# Nanobody swaps against a bacterial DUF2630 protein

The target is a bacterial DUF2630 domain-containing protein, and the sequence used may be only one domain of it. Its binding site is a largely helical surface mixing hydrophobic and charged side chains.

Target sequence: MDLDEIITTIVAYEQEREAIYEDSKVTPEEHPRLAFLEAELPKLWDLRRRLEAAKAAGLSNIPVPPPDDPSKMIG

Starting nanobody: QVQLVESGGGLAQAGGSLRLSCAASGRTSSKHYYAWFRQPPGKEREFVAAGSVLTGSTYYADSVKGRFTISRDNAKNTVYLQMNSLKPEDTAVYYCAADGKLDPFRLEEYDYWGQGTQVTVSS

The predicted pose of the binder on its target:
């Protein structure tokens, strides 16, 4: 997992989110792309924070979270 | 150079199941998104499912939600599509895609594509 790739993705997603809000007054419920960005950004920030903490502690890696369970997504 | 090879396609009855596999060969980290798209007869290639290498999130087209499951085996560098409760409308050539950057739903985001595997669902 590459810290630089995570940071680059965060920057790109934050810029896109800002542009969407600047161009329209919508909520994530009304804007599928905005909903996607609002869901992914907290996960990326958590990964960034955990990777930076692991580097400071001398660890080499943090496991990638497993994919979502689709049975739970149905409810 | 990365090559993706799909397998597991074929003929299924409505209500049945198939499992597609997509093995990556060559040197890749699969930087962001991996996905399945499909092309029904006479139609454009359309999004089916995607997963994020970074976050573990998964995404599905509304038409397959609850029936299909995308997964990845990191050790084998292989992506799967488990297709349950198949319908005739699922008949298509299925393509795996890798190295999606920022928007997992758009086919233009993916750098690498398999050659496709036919899935045919009869009633």
């Amino acid at each position: 997992m590459d810290l630089d790739e995570i940071i680059t993705t965060i920057v790109a997603y934050e810029q896109e989110r800002e542009a969407i809000y600047e161009d329209s007054k919508v909520t994530p419920e009304e804007h599928p792309r905005l909903a996607f960005l609002e869901a992914e950004l907290p996960k990326l920030w958590d990964l960034r924070r955990r990777l930076e903490a692991a580097k400071a502690a001398g660890l080499s890696n943090i496991p990638v979270p497993p994919p979502d369970d689709p049975s739970k997504m149905i409810g | 150079q990365v090559q993706l090879v799909e397998s597991g396609g074929g003929l299924a009855q409505a209500g049945g199941s198939l499992r597609l596999s997509c093995a990556a060969s060559g040197r890749t980290s699969s930087k962001h998104y991996y996905a399945w798209f499909r092309q029904p007869p006479g139609k454009e290639r359309e999004f089916v499912a995607a997963g994020s290498v970074l976050t573990g999130s998964t995404y599905y087209a509304d038409s397959v939600k609850g029936r299909f499951t995308i997964s990845r085996d990191n050790a084998k560098n292989t992506v799967y599509l488990q297709m349950n409760s198949l319908k005739p409308e699922d008949t298509a050539v299925y393509y795996c895609a890798a190295d999606g950057k920022l928007d997992p739903f758009r086919l233009e985001e993916y750098d690498y594509w398999g050659q496709g595997t036919q899935v045919t669902v009869s009633s």

Numbering runs sequentially along each chain rather than following an antibody scheme, and every swap is in the binder. All structures and binding outcomes here come from computational prediction, not from measurement.

At the start, the binder's CDR1 loop hydrogen-bonds to target Thr9 and Tyr13. CDR2 covers target Ile6, Phe36, Glu40, Lys43 and Leu44, while CDR3 meets target Ala12, Tyr13, Arg33 and Phe36.

## The hydrophobic contacts of CDR2 and CDR3

The first candidate, Leu54Phe + Leu102Phe, improves predicted binding over the start. In CDR2, Phe54 keeps the leucine's contacts with target Ile6 and Leu44 and extends to Met1 and Glu5. In CDR3, Phe102 adds target Thr9 to Ala12 and Tyr13, retaining the backbone hydrogen bonds to Tyr13 and Arg33. The broader rings probably bury more surface, though their contributions cannot be separated. Both carry forward in the best design so far.

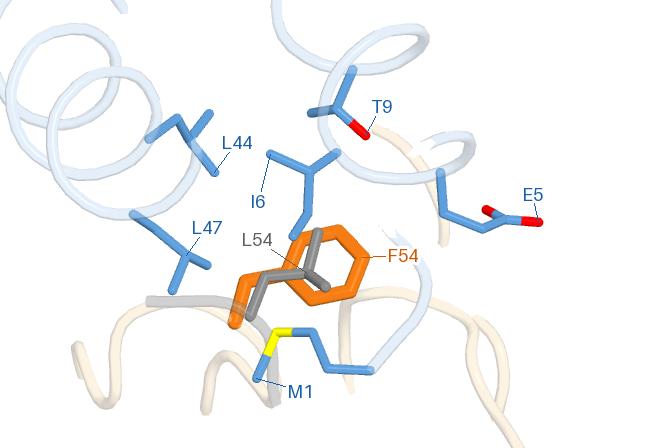
Leu54Phe beside target Met1, Glu5, Ile6 and Leu44, with the old side chain in gray, the new one in orange and target residues in blue. Dashes in these pictures mark polar contacts in a single prediction; the text follows the consensus of the predictions, so the two can differ.

With Phe54Trp + Tyr59Arg, both in CDR2, predicted binding is sharply reduced. Trp54 reaches target Thr9 and Leu47 but leaves Leu44. Arg59 still touches target Phe36, yet loses the tyrosine's packing and hydrogen bond with Glu40. An opposite charge near that glutamate does not produce a salt bridge here.

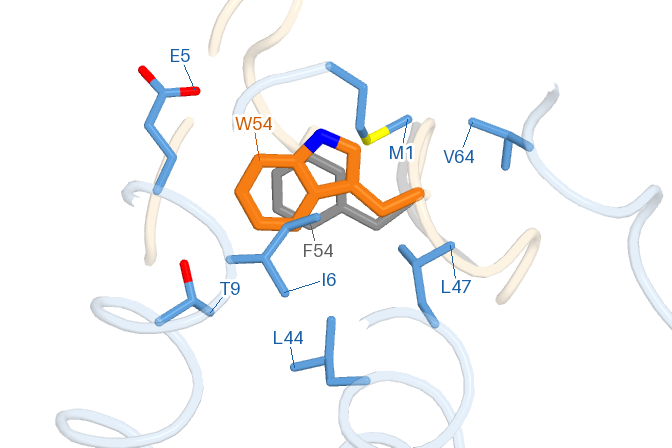
Phe54Trp among target Met1, Glu5, Ile6, Thr9, Leu44 and Leu47.

## The polar contacts and their neighbors

Ser30Ala + Asp103Leu greatly reduces predicted binding. The complex cannot be placed reliably, so only the old contacts offer clues. CDR1's Ser30 just grazes target Glu5, whereas CDR3's Asp103 forms a salt bridge with target Arg33. Leucine is similar in size to aspartate but uncharged, making the missing bridge the likelier cause.

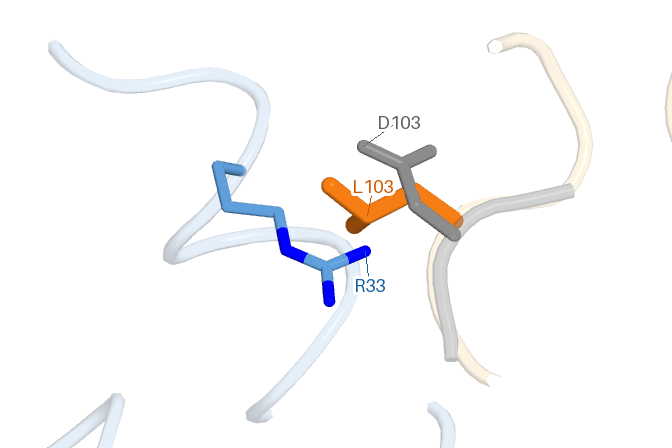
Asp103Leu near target Arg33, with the variant overlaid on the earlier pose.

For Ser30Gly + Tyr59Met, predicted binding falls steeply. The binder shifts, and Gly30 holds no lasting contact. Met59 lies against target Pro42, away from Phe36 and Glu40. Methionine has neither the tyrosine's ring nor its hydroxyl, which may both help position CDR2, although glycine could also loosen CDR1.

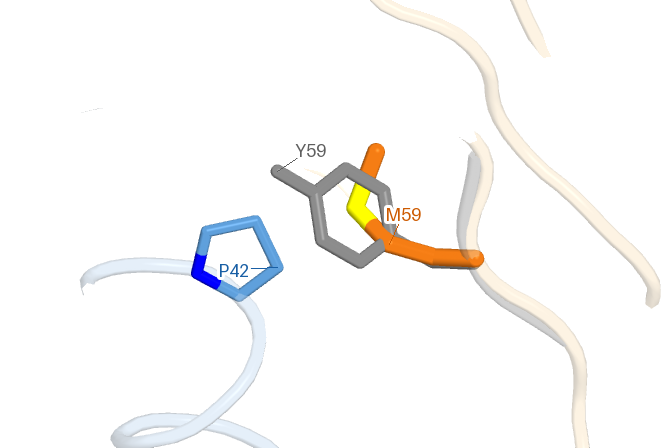
Tyr59Met beside target Pro42, with the old binder overlaid on the new pose.

Thr55Ser + Asp103Glu also brings a large reduction in predicted binding, and the binder's placement becomes uncertain. CDR2's Thr55 hydrogen-bonds to target Glu40 and rests against Lys43 and Leu44; serine keeps the hydroxyl but lacks the methyl group. Glu103 keeps the charge that pairs with target Arg33 but is longer. Either small change could upset a close fit.

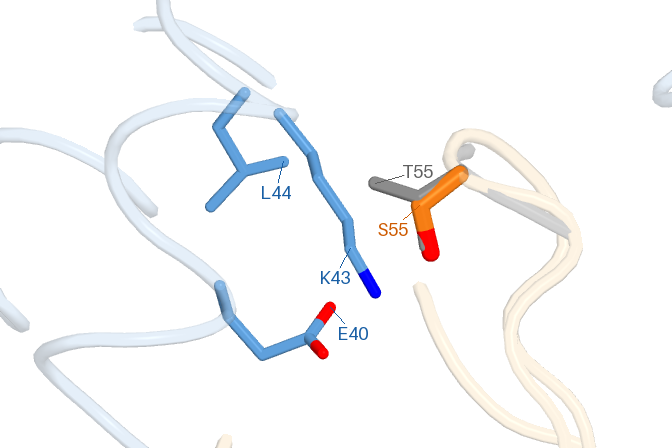
Thr55Ser near target Glu40, Lys43 and Leu44, with the variant overlaid on the earlier pose.

Predicted binding is much reduced by Phe54Tyr + Asp103Leu, with no dependable arrangement of the chains. Tyrosine would bring a hydroxyl into the mostly greasy patch around target Ile6 and Leu44. Leucine again removes the charge facing target Arg33, which might account for the loss on its own.

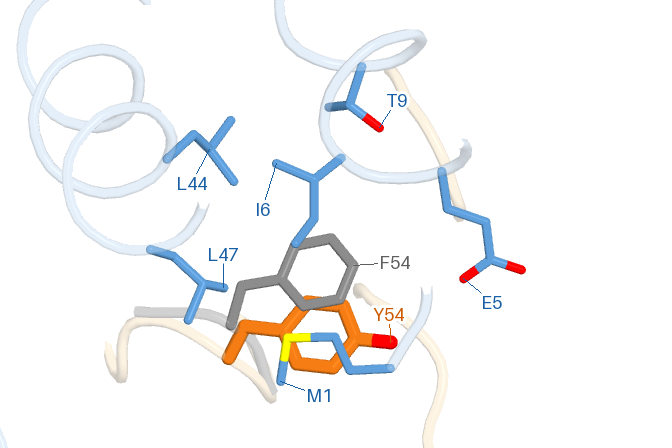
Phe54Tyr with target Met1, Glu5, Ile6, Leu44 and Leu47.

Ser30Gln + Thr55Ser strongly reduces predicted binding and leaves the docking unresolved. Glutamine adds bulk at the rim near target Glu5. Ser55 now features in two poor candidates with different partners, suggesting that the threonine's methyl group matters near target Lys43 and Leu44, though neither candidate isolates it.

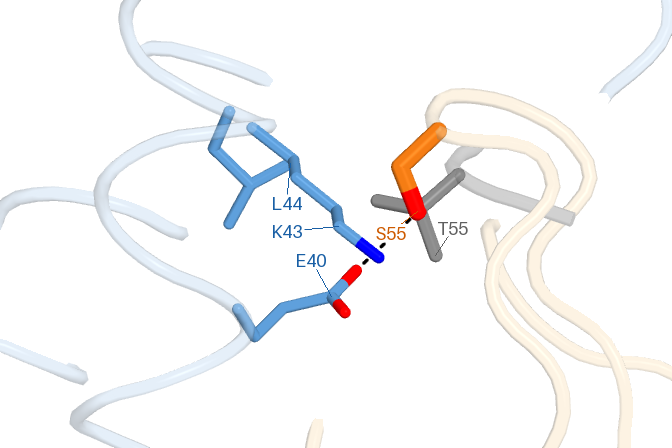
Thr55Ser with target Glu40, Lys43 and Leu44.

After Phe102Met + Asp103Tyr, predicted binding drops a long way, and no trustworthy complex emerges. A flexible chain replaces the ring lying over target Thr9, Ala12 and Tyr13, and a bulky neutral ring replaces the partner of target Arg33. CDR3 plausibly loses both its shape match and its charge match.

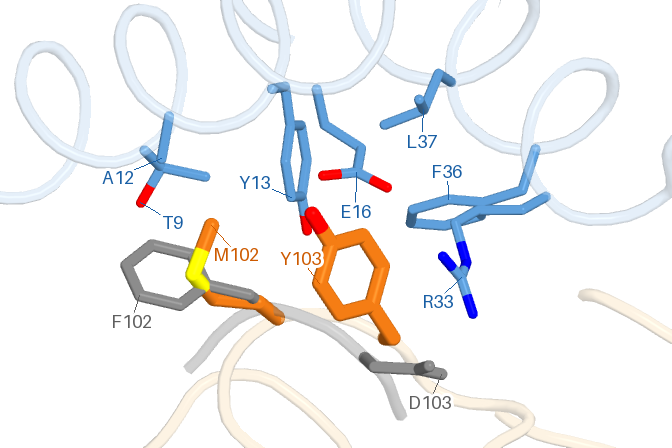
Phe102Met + Asp103Tyr among target Thr9, Ala12, Tyr13, Arg33 and Phe36.

## The patch around target Ile6 and Leu44

Phe54Trp + Asp103Gln reduces predicted binding by a wide margin. Trp54 keeps the phenylalanine's contacts and adds target Thr9 and Leu47, while binder Tyr33 gains contact with target Phe36. Gln103 still lies against target Arg33 but cannot form the salt bridge. The extra packing may not make up for the lost charge pair, or tryptophan may itself fit poorly.

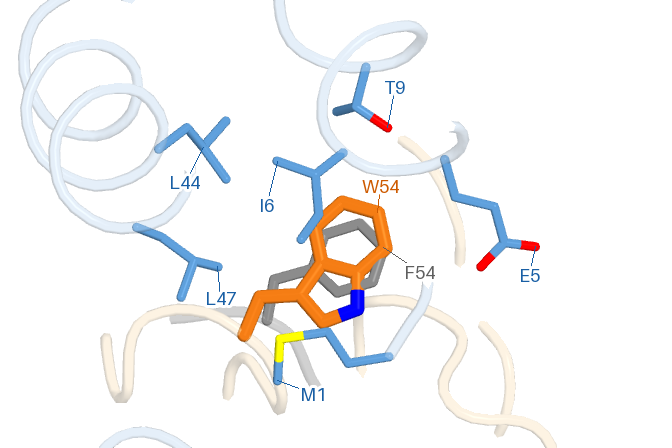
Phe54Trp with target Met1, Glu5, Ile6, Thr9, Leu44 and Leu47.

A large loss of predicted binding follows Phe54Ile + Asp103Glu, whose position on the target is unclear. Branched isoleucine would probably cover less of the patch from target Met1 to Leu44 than the ring does. Glu103 again accompanies a poor result, hinting that target Arg33 needs a partner of the right length as well as the right charge.

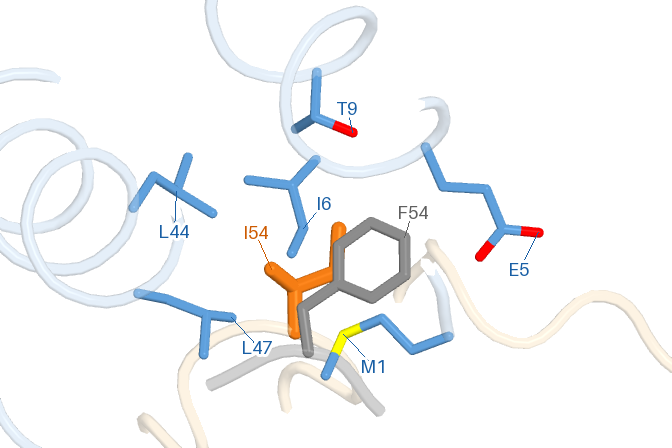
Phe54Ile with target Met1, Glu5, Ile6, Leu44 and Leu47.

Phe54Leu + Arg106Lys reduces predicted binding, though less severely. The binder shifts, and the restored leucine holds target Ile6 and Leu44 but gives up Met1 and Glu5. Position 106 in CDR3 has no stable target contact with either side chain, so the lost reach of the ring is the more plausible explanation.

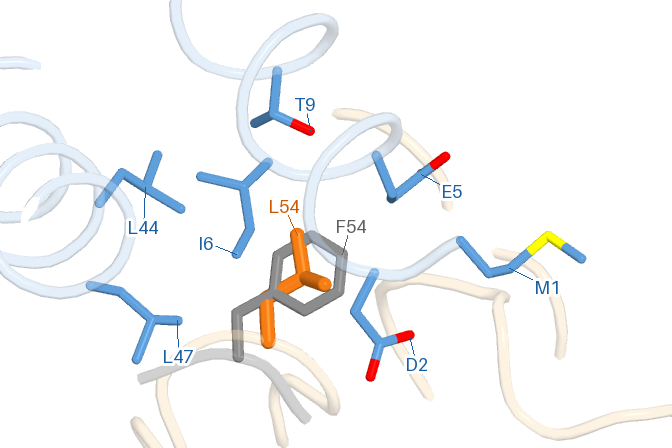
Phe54Leu with target Met1, Glu5, Ile6 and Leu44.

## The edges of the interface

Lys101Arg + Asp111Ala, both in CDR3, improves predicted binding. Lys101 only brushes target Tyr13, whereas Arg101 forms a salt bridge with target Glu5, perhaps helped by its longer reach and broad charged tip. Position 111 stays clear of the target. The binder shifts, and its Thr55 loses the hydrogen bond to target Glu40. The new bridge is a likely source of the gain, but it is not tested alone. This becomes the best design so far.

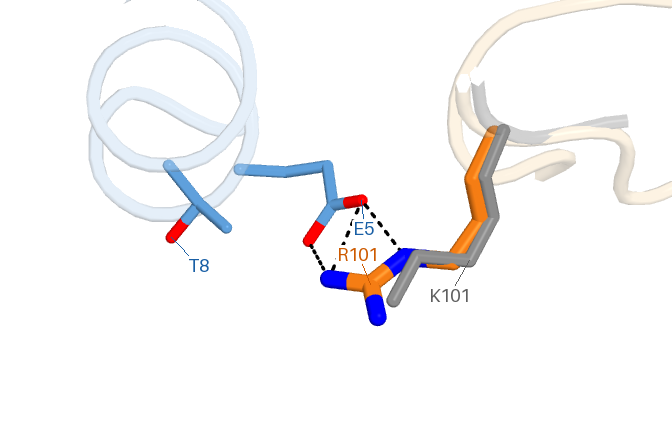
Lys101Arg beside target Glu5 and Thr8.

Predicted binding is essentially unchanged with Tyr33Phe + Val53Ala. Without its hydroxyl, CDR1's residue 33 trades a hydrogen bond to target Tyr13 for packing against Phe36. CDR2's residue 53 skims target Met1 either way. Binder His32 settles against target Tyr13 and binder Thr55 regains its bond to target Glu40, but binder Phe105 leaves target Phe36. Gains and losses appear to cancel, and the swaps are not kept.

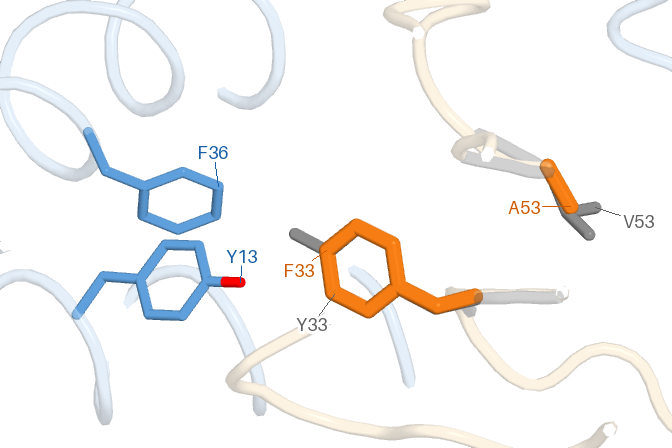
Tyr33Phe + Val53Ala with target Tyr13 and Phe36, the old binder overlaid on the new pose.

Arg106Lys + Leu107Pro leaves predicted binding about level. Neither CDR3 position engages the target consistently, before or after, which fits their tolerance of change. The pair is set aside.

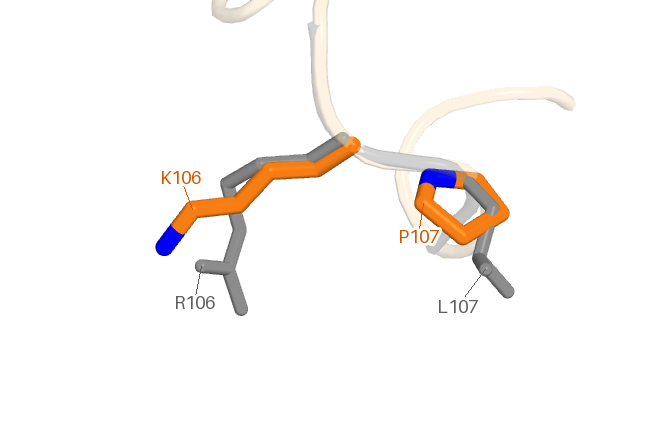
Arg106Lys + Leu107Pro, with the old binder overlaid on the new pose and no target residue near enough to draw.

## CDR2 along target Glu40 and Lys43

With Phe54Leu + Thr55Gln, predicted binding is heavily reduced, and the binding mode is in doubt. Leucine removes the ring that reaches target Met1 and Glu5. Glutamine puts a long polar chain where compact threonine sits against target Lys43 and Leu44. Disturbing these adjacent contacts together may unseat CDR2.

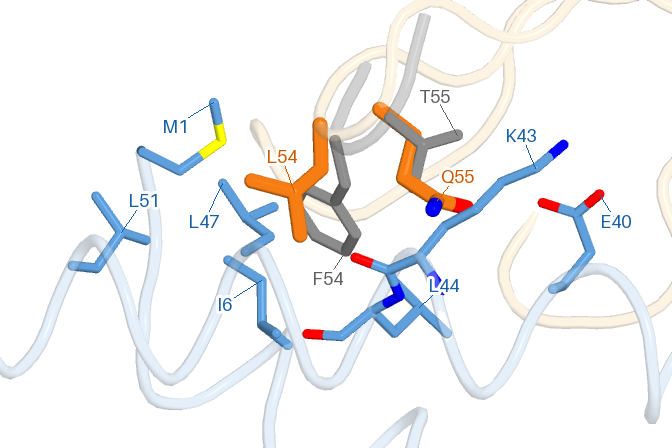
Phe54Leu + Thr55Gln near target Met1, Ile6, Glu40, Lys43 and Leu44, with the variant overlaid on the earlier pose.

Phe54Tyr + Ser57Glu cuts predicted binding drastically, giving no credible placement. Binder Ser57 hydrogen-bonds to both target Glu40 and Lys43, as a hydroxyl can donate and accept. Glutamate might attract the lysine but would probably repel Glu40. The added hydroxyl of Tyr54 near target Ile6 and Leu44 could also contribute.

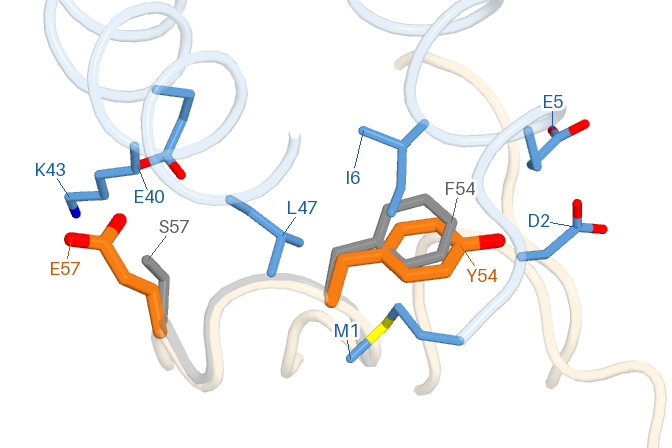
Phe54Tyr + Ser57Glu near target Glu5, Ile6, Glu40 and Lys43, with the variant overlaid on the earlier pose.

## CDR1 and CDR3 along the first helix

His32Asn + Leu107Pro improves predicted binding. By this stage, CDR1's His32 only lightly touches target Thr9, Tyr13 and Leu44, and the smaller Asn32 merely grazes Thr9. Pro107 makes no lasting contact. Elsewhere, binder Ser30 comes to rest on target Asp2, and binder Thr55 recovers its hydrogen bond to target Glu40. The swapped residues' own contacts do not explain the gain; the loops may simply seat better. Both swaps join the best design so far.

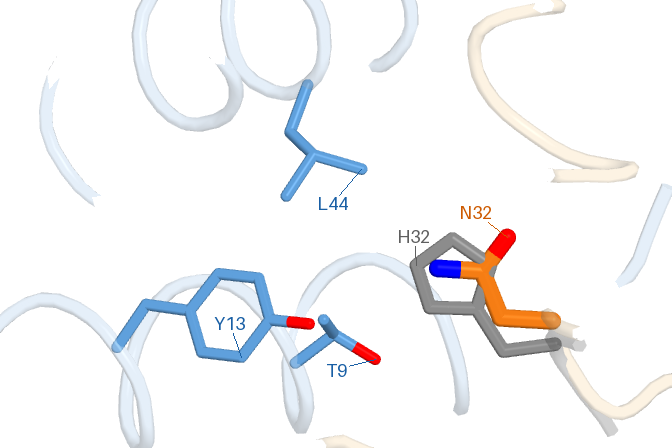
His32Asn with target Thr9, Tyr13 and Leu44.

Lys31Arg + Phe102Leu reduces predicted binding dramatically, and the complex is no longer well defined. CDR1's Lys31 now forms a salt bridge with target Glu5, as binder Arg101 does, and a bulkier arginine might crowd that arrangement. Leucine removes the ring spanning target Thr8, Thr9, Ala12 and Tyr13. The starting design accommodates Leu102, so its return may not be the whole explanation.

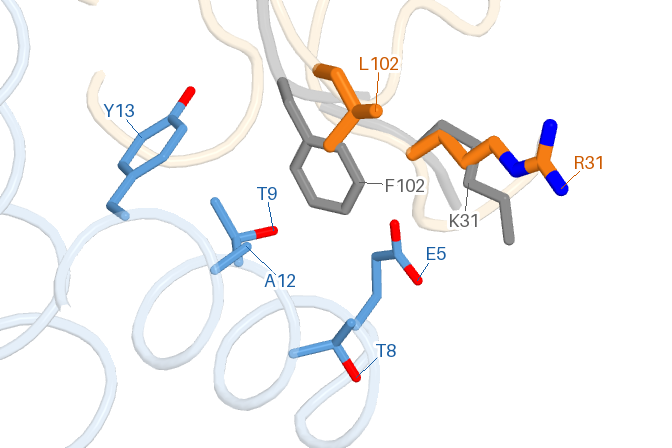
Lys31Arg + Phe102Leu near target Glu5, Thr8, Thr9, Ala12 and Tyr13, with the variant overlaid on the earlier pose.

## What the predictions favor at this site

The overall best design carries His32Asn + Leu54Phe + Lys101Arg + Leu102Phe + Leu107Pro + Asp111Ala. Its predicted binding is greatly improved over the start, and its interface is modelled with confidence.

Final sequence: QVQLVESGGGLAQAGGSLRLSCAASGRTSSKNYYAWFRQPPGKEREFVAAGSVFTGSTYYADSVKGRFTISRDNAKNTVYLQMNSLKPEDTAVYYCAADGRFDPFRPEEYAYWGQGTQVTVSS

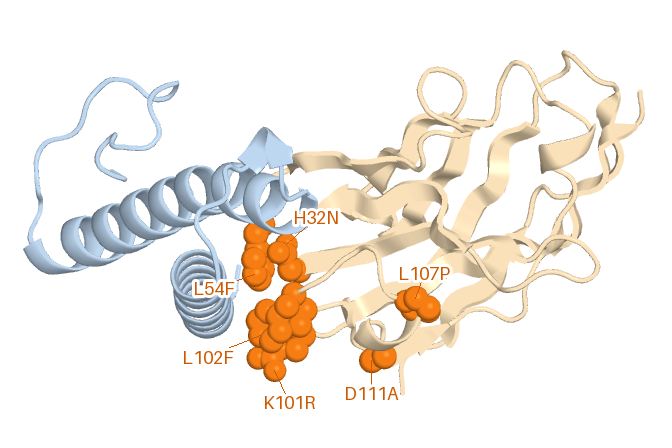
The final complex, with the target in pale blue, the binder in pale orange and side chains that differ from the start as orange spheres.

Because swaps come in pairs, preferences at single positions are inferences. The predictions favor phenylalanine at binder position 54, against target Met1, Glu5, Ile6, Leu44 and Leu47, and at 102, along target Thr8, Thr9, Ala12 and Tyr13. Candidates with aliphatic replacements at either position, or larger rings at 54, all fare worse.

Around those rings, the predictions favor closely matched polar partners. Binder Asp103 pairs with target Arg33, and binder Lys31 and Arg101 pair with target Glu5. Target Glu40 takes hydrogen bonds from the hydroxyl-bearing binder residues Thr55, Ser57 and Tyr59, with Ser57 also bonding to target Lys43. Binder Tyr59, Pro104 and Phe105 supply ring surfaces for target Phe36. Binder positions 33, 53, 106, 107 and 111 appear more forgiving.

The changes to avoid are neutralizing or lengthening binder Asp103, trimming or enlarging Thr55, removing the ring and hydroxyl of Tyr59, and placing an acid at 57 beside target Glu40. In these predictions, extra contact surface is worth having when the surrounding charge pairs and hydrogen-bond network stay largely intact.